# Mutating a minibinder against a Geobacter phage protein

The starting design is a 72-residue minibinder with three helices, two of which lie against its target, a phage protein from an unclassified Geobacter.

Starting design: NRERERERERARSIRRLVRVLREILERKGRNKEELAELFERFLEDISKDMSDEDFLDMLAAVIRQIREVANQ

Target: MDLLSQDNVDQFRAAMRSVTDTFHKSPVTLRRASGEEIDLLAGLKPDDQEDYSVVHGERYVRDAHSEMVERWVVSFNRDYLAAQGLMDPETGEPLINPDDWIVIKGKRFAIIELTDRGLFRGIPILLKLIVQR

Predicted starting complex, target first:
Amino acid sequence: MDLLSQDNVDQFRAAMRSVTDTFHKSPVTLRRASGEEIDLLAGLKPDDQEDYSVVHGERYVRDAHSEMVERWVVSFNRDYLAAQGLMDPETGEPLINPDDWIVIKGKRFAIIELTDRGLFRGIPILLKLIVQR
Amino acid sequence: NRERERERERARSIRRLVRVLREILERKGRNKEELAELFERFLEDISKDMSDEDFLDMLAAVIRQIREVANQ
């Protein structure tokens, strides 16, 4: 039996969808440039730059930190996004535009990076966004 | 520093999980090395962007899924 056959890849994707459903529980809203809003559940992690600031110490803290920004890592399962109508079924590309916003706890964040993650046999399982305000 | 030590601790937790998977695959008479390596790299990749809370929840969920497969 070929454990890495297409059927096994599909079983793995279904299992990982179940796994991500247990911890992707942070509410966010995708806000289109058009004004459309789509409520989603994501994995959230602060993108903390505190370690960088400590390394640059007192010499840079007062000047470099005057423009400290709030950044988040926002993660989605790609199959979850497809179920929300946010994946192009023909190209596999996310239907999330650079001009869209992610709203977290009532604050709007710009999308500065959008990257496939969690490759399994060359198939990405997750979509990672870096968002900033 | 603390960040690097956390990364090493996560890597150890992932390796322990992959060892469990390898043992299950051995009992099933399956080719375990390629799948275990793919799974390990996959878990390491997705864990880099997780909070500590999400990482622990992910490990628990993955363990549950592995055990369900083992019982079938």

Binder helix 2 runs across the target's F12, M16, F120 and L126 and forms salt bridges with R117, R121 and K128. Helix 3 and the loop before it cover the target's V19 and F23.

All structures here are modeled, so every effect on binding is a prediction, not a measurement. Each mutant is made from the current lead, initially the starting design, and compared with it.

## M50E

What happens when the binder's loop residue M50 becomes glutamate?

Result: The mutant ranks far worse. M50 rests against the target's F23, whereas the mutant cannot be placed reliably. A carboxylate is probably a poor partner for that aromatic ring.

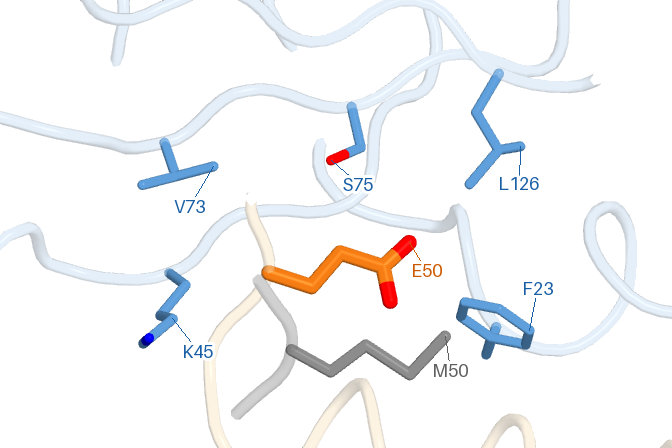
M50E overlaid on the earlier pose, with the old side chain gray, the new one orange and target residues, including F23 and L126, blue. Each close-up shows one of several predicted models, with close polar atoms joined by dashes; the description keeps to bonds found in a majority of the models.

## D49Y

How does tyrosine fare in place of D49 in helix 2?

Result: It is predicted to destabilize the complex severely. D49 touches the target's V73 and forms salt bridges with R117 and K128. Tyrosine adds bulk and removes the charge, which may explain why no dependable pose emerges.

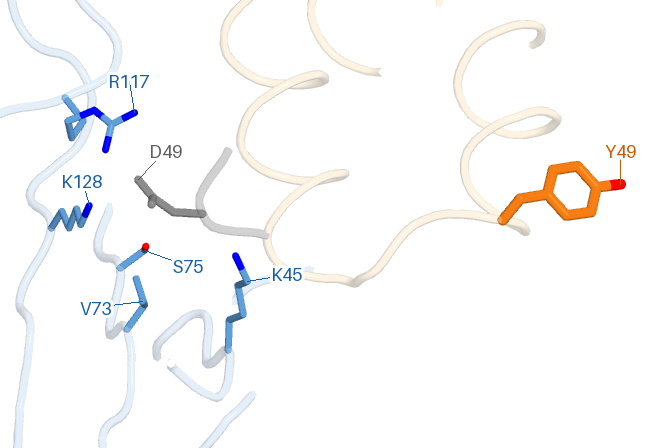
D49Y overlaid on the earlier pose, near target V73, R117 and K128.

## I46L

What does replacing I46 in helix 2 with leucine do?

Result: The predicted effect is strongly negative. I46 meets the target's L126, but with leucine the binding mode is uncertain. The two side chains are isomers, so shape seems to matter here.

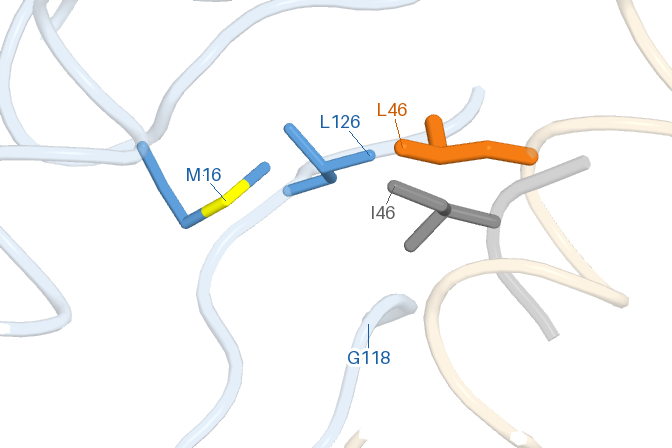
I46L with target M16, G118 and L126.

## M50S

How does serine perform at position 50?

Result: M50S is far inferior by the score. Methionine's contact with the target's F23 gives way to an unresolved pose. Since neutral serine fares poorly too, the likely problem in both mutants is losing a long nonpolar side chain.

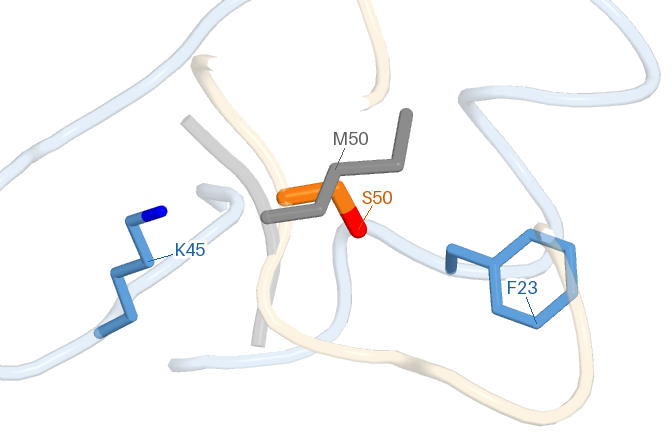
M50S with target F23 and K45.

## A61K

What follows from putting lysine at A61 in helix 3?

Result: The mutation is predicted to be highly damaging. Alanine sits against the target's V19, where a long, charged side chain may not fit. The model finds no convincing placement for the mutant.

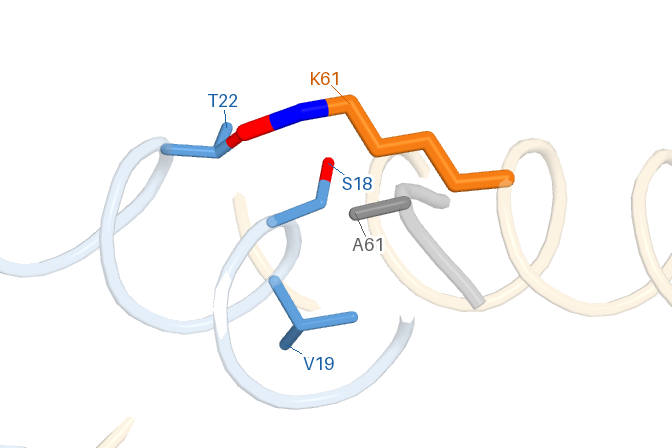
A61K with target S18, V19 and T22.

## N31Y

What is the effect of tyrosine at N31, in the loop before helix 2?

Result: N31Y ranks far better and becomes the current lead. N31 only grazes the target's L3, and Y31 makes no lasting contact. Elsewhere, binder R6 comes near the target's K45, pairing like charges. These contacts do not explain the gain, though an effect on the loop's conformation is possible.

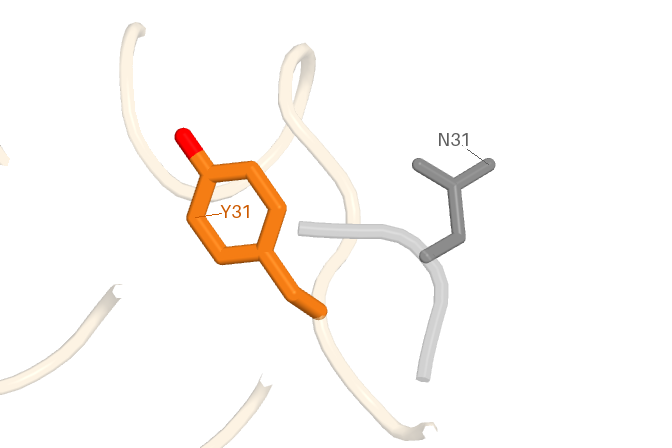
N31Y, with the old binder overlaid on the new pose.

## I46V

How does valine compare with isoleucine at position 46?

Result: It ranks much worse. V46 still touches the target's L126, so the contacts alone do not account for the drop. Valine is shorter and leucine branches differently, suggesting that the site prefers both isoleucine's length and its shape.

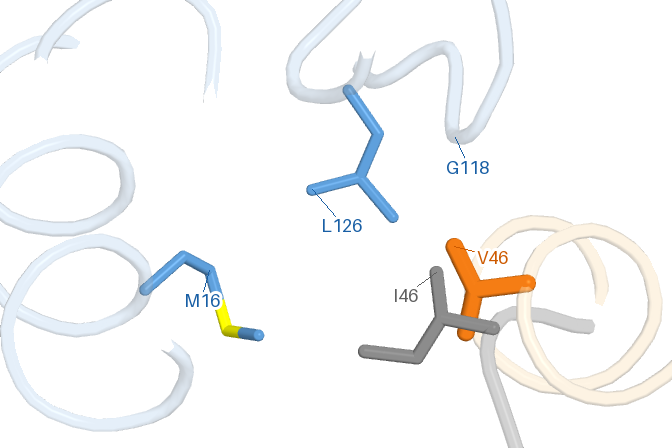
I46V with target M16, G118 and L126.

## I24L

What does leucine do at I24 in helix 1?

Result: It is predicted to be tolerated, ranking about level with the current lead, which stays. Neither side chain holds a contact with the target. Binder Q65 gains a hydrogen bond to the target's S18, without evident benefit.

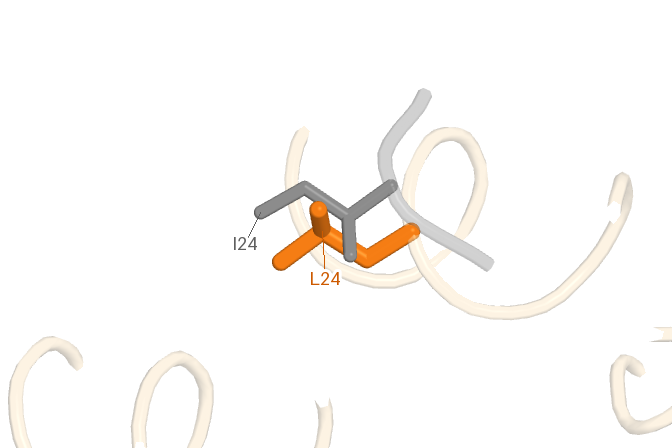
Close-up of I24L.

## L38F

What if L38 in helix 2 becomes phenylalanine?

Result: The predicted effect is sharply negative. L38 nestles against the target's F120 and R121, while the mutant has no trustworthy pose. The larger, rigid ring may crowd this target loop.

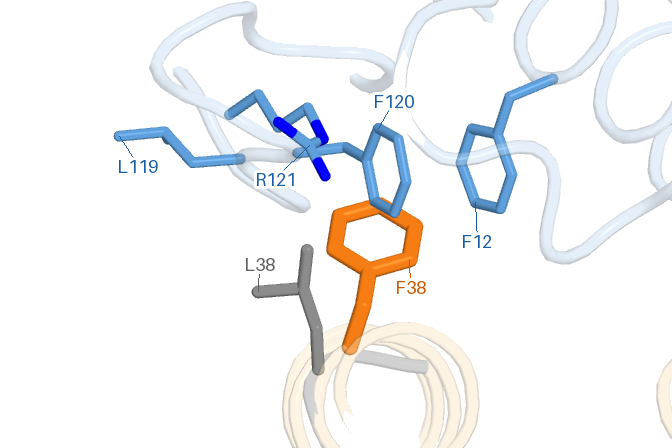
L38F overlaid on the earlier pose, near target F12, F120 and R121.

## D54N

How does the binder respond to asparagine at D54 in helix 3?

Result: The mutant is much inferior by the score. D54 lies against the target's F23, but N54 has no regular partner and the binder shifts. As the side chains are similar in size, the charge may help hold this arrangement, although D54 shows no salt bridge to the target.

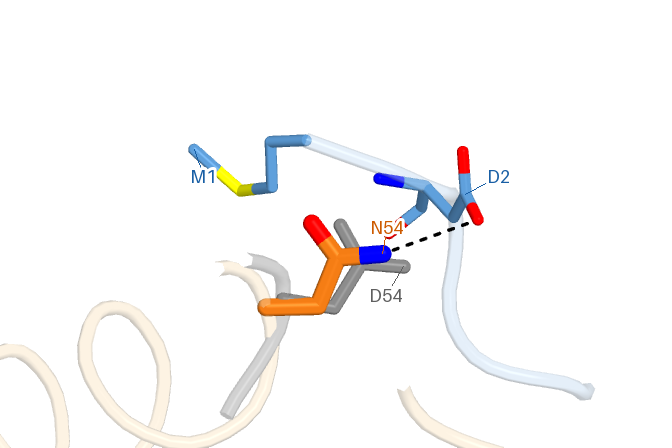
D54N, with the old binder overlaid on the new pose, near target M1 and D2.

## Q72M

What comes of changing the binder's C-terminal Q72 to methionine?

Result: Q72M is predicted to destabilize the complex greatly. Glutamine merely brushes the target's M1, yet the mutant's placement is unreliable. So slight a contact does not explain the loss.

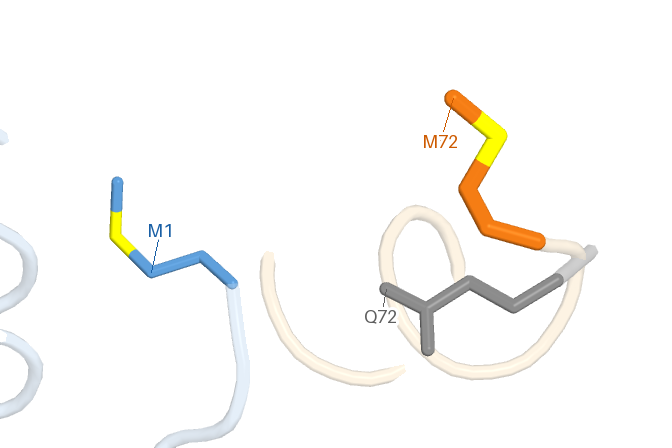
Q72M overlaid on the earlier pose, near target M1.

## F42L

How does leucine fare at F42 in helix 2?

Result: It ranks far worse. F42 sits among the target's F12, M16, G118 and I125, and without it the model settles on no clear pose. Leucine probably underfills this hydrophobic pocket.

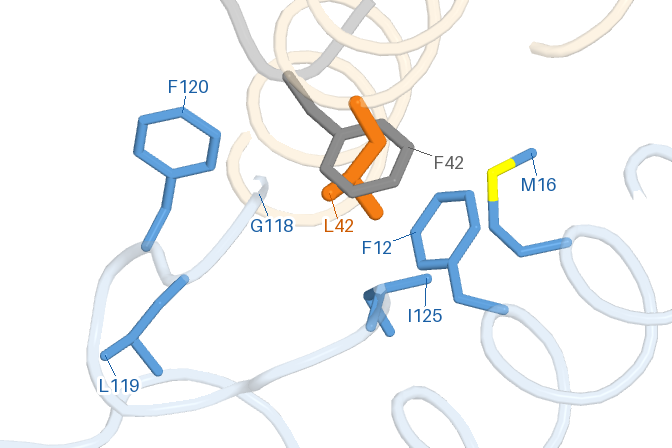
F42L with target F12, M16, G118 and I125.

## L43F

What does phenylalanine do at neighboring L43?

Result: L43F is predicted to be advantageous and becomes the current lead, keeping N31Y. L43 has no consistent target contact, whereas F43 reaches the target's M16. Binder F39 and F42 also gain contact with F120, and binder Q65 with A15, while binder A61 loses T22. The ring likely extends the hydrophobic interface, with methionine a good partner for an aromatic side chain.

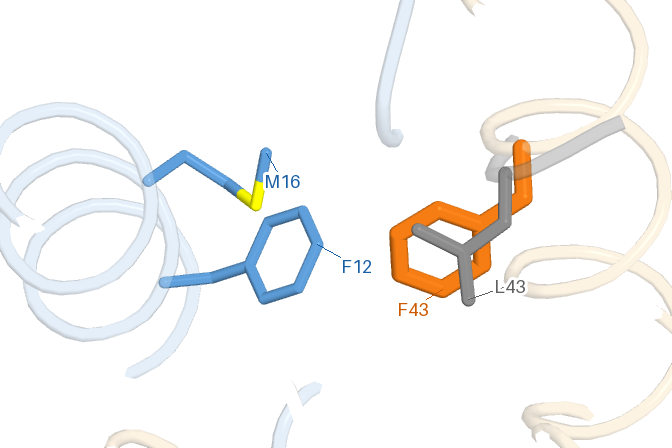
L43F with target F12 and M16.

## E23R

What happens when the charge at E23 in helix 1 is reversed?

Result: The predicted effect is neutral, and the current lead stays. Neither glutamate nor arginine engages the target here, which may explain the tolerance. Binder K48 moves near the target's similarly charged R117 at no apparent cost.

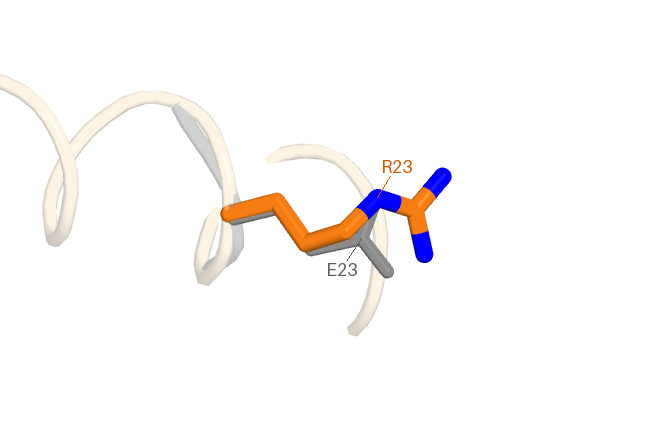
Close-up of E23R.

## R6K

How does lysine compare with R6 in helix 1?

Result: R6K is far inferior by the score. R6 lies near the target's K45, while K6 has no stable contact. Binder L25 and K32 pick up the target's L3 and L4, respectively, but binder Q65 loses S18 and V19. Easing a repulsion should help, so the loss may instead reflect the reduced packing of helix 3.

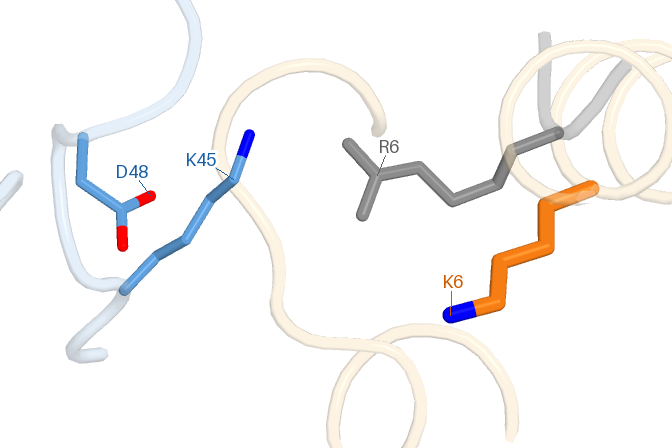
R6K with target K45 and D48.

## I24L with F43 present

What does I24L do in a lead that carries L43F?

Result: This time it is predicted to be very damaging. I24 is not a regular target contact, yet the mutant yields no reliable pose, so the contacts offer no explanation. The earlier neutral outcome suggests either dependence on the background or variability in the prediction.

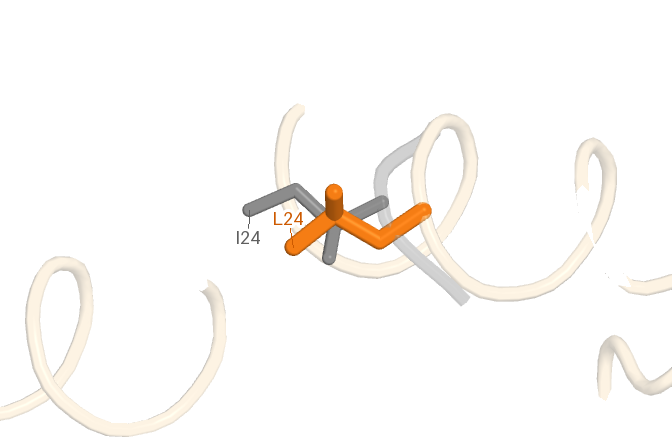
I24L overlaid on the earlier pose.

## R10A

What follows when R10 in helix 1 is cut back to alanine?

Result: The mutant ranks much worse. R10 makes no persistent target contact, while A10 touches the target's L3 in a different pose. That contact probably reflects the rearrangement, and why the binder moves is unclear.

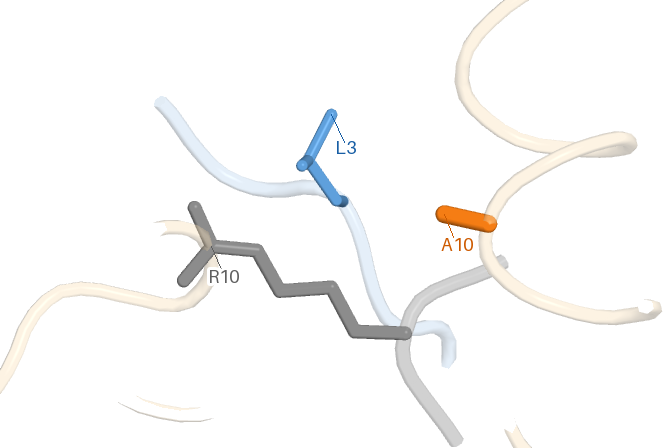
R10A, with the old binder overlaid on the new pose, near target L3.

## The final design

The best design carries N31Y and L43F. It ranks far better than the start, and its interface is predicted with confidence.

Final design: NRERERERERARSIRRLVRVLREILERKGRYKEELAELFERFFEDISKDMSDEDFLDMLAAVIRQIREVANQ

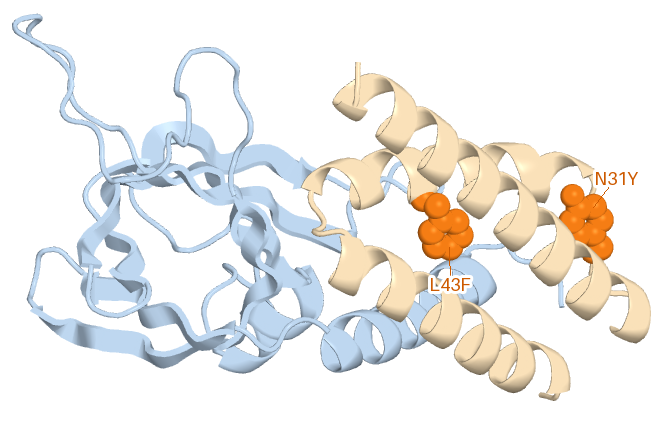
The whole final complex, with the target pale blue, the binder pale orange and the mutated side chains as orange spheres.

## What the target wants

The predictions favor a closely fitted hydrophobic face on binder helix 2. Phenylalanines at 39, 42 and 43 together cover the target's F12, M16 and F120, flanked by leucine at 38 against F120 and R121 and isoleucine at 46 against L126. Extra bulk is favored at 43 but not at 38.

Acidic binder residues suit the basic patch alongside, with D45 pairing with the target's R117 and D49 with R117 and K128. Around the target's F23 and V19, the models favor methionine at binder position 50, aspartate at 54 and a small alanine at 61. They also favor tyrosine at 31, for reasons the contacts leave open.

The predictions argue against shrinking binder F42, reshaping I46, making position 50 polar, removing the charge at 49 or 54, and placing lysine at 61. Peripheral positions also deserve care, since mutations at 6, 10, 72 and, in one background, 24 are predicted to be costly despite little direct contact with the target.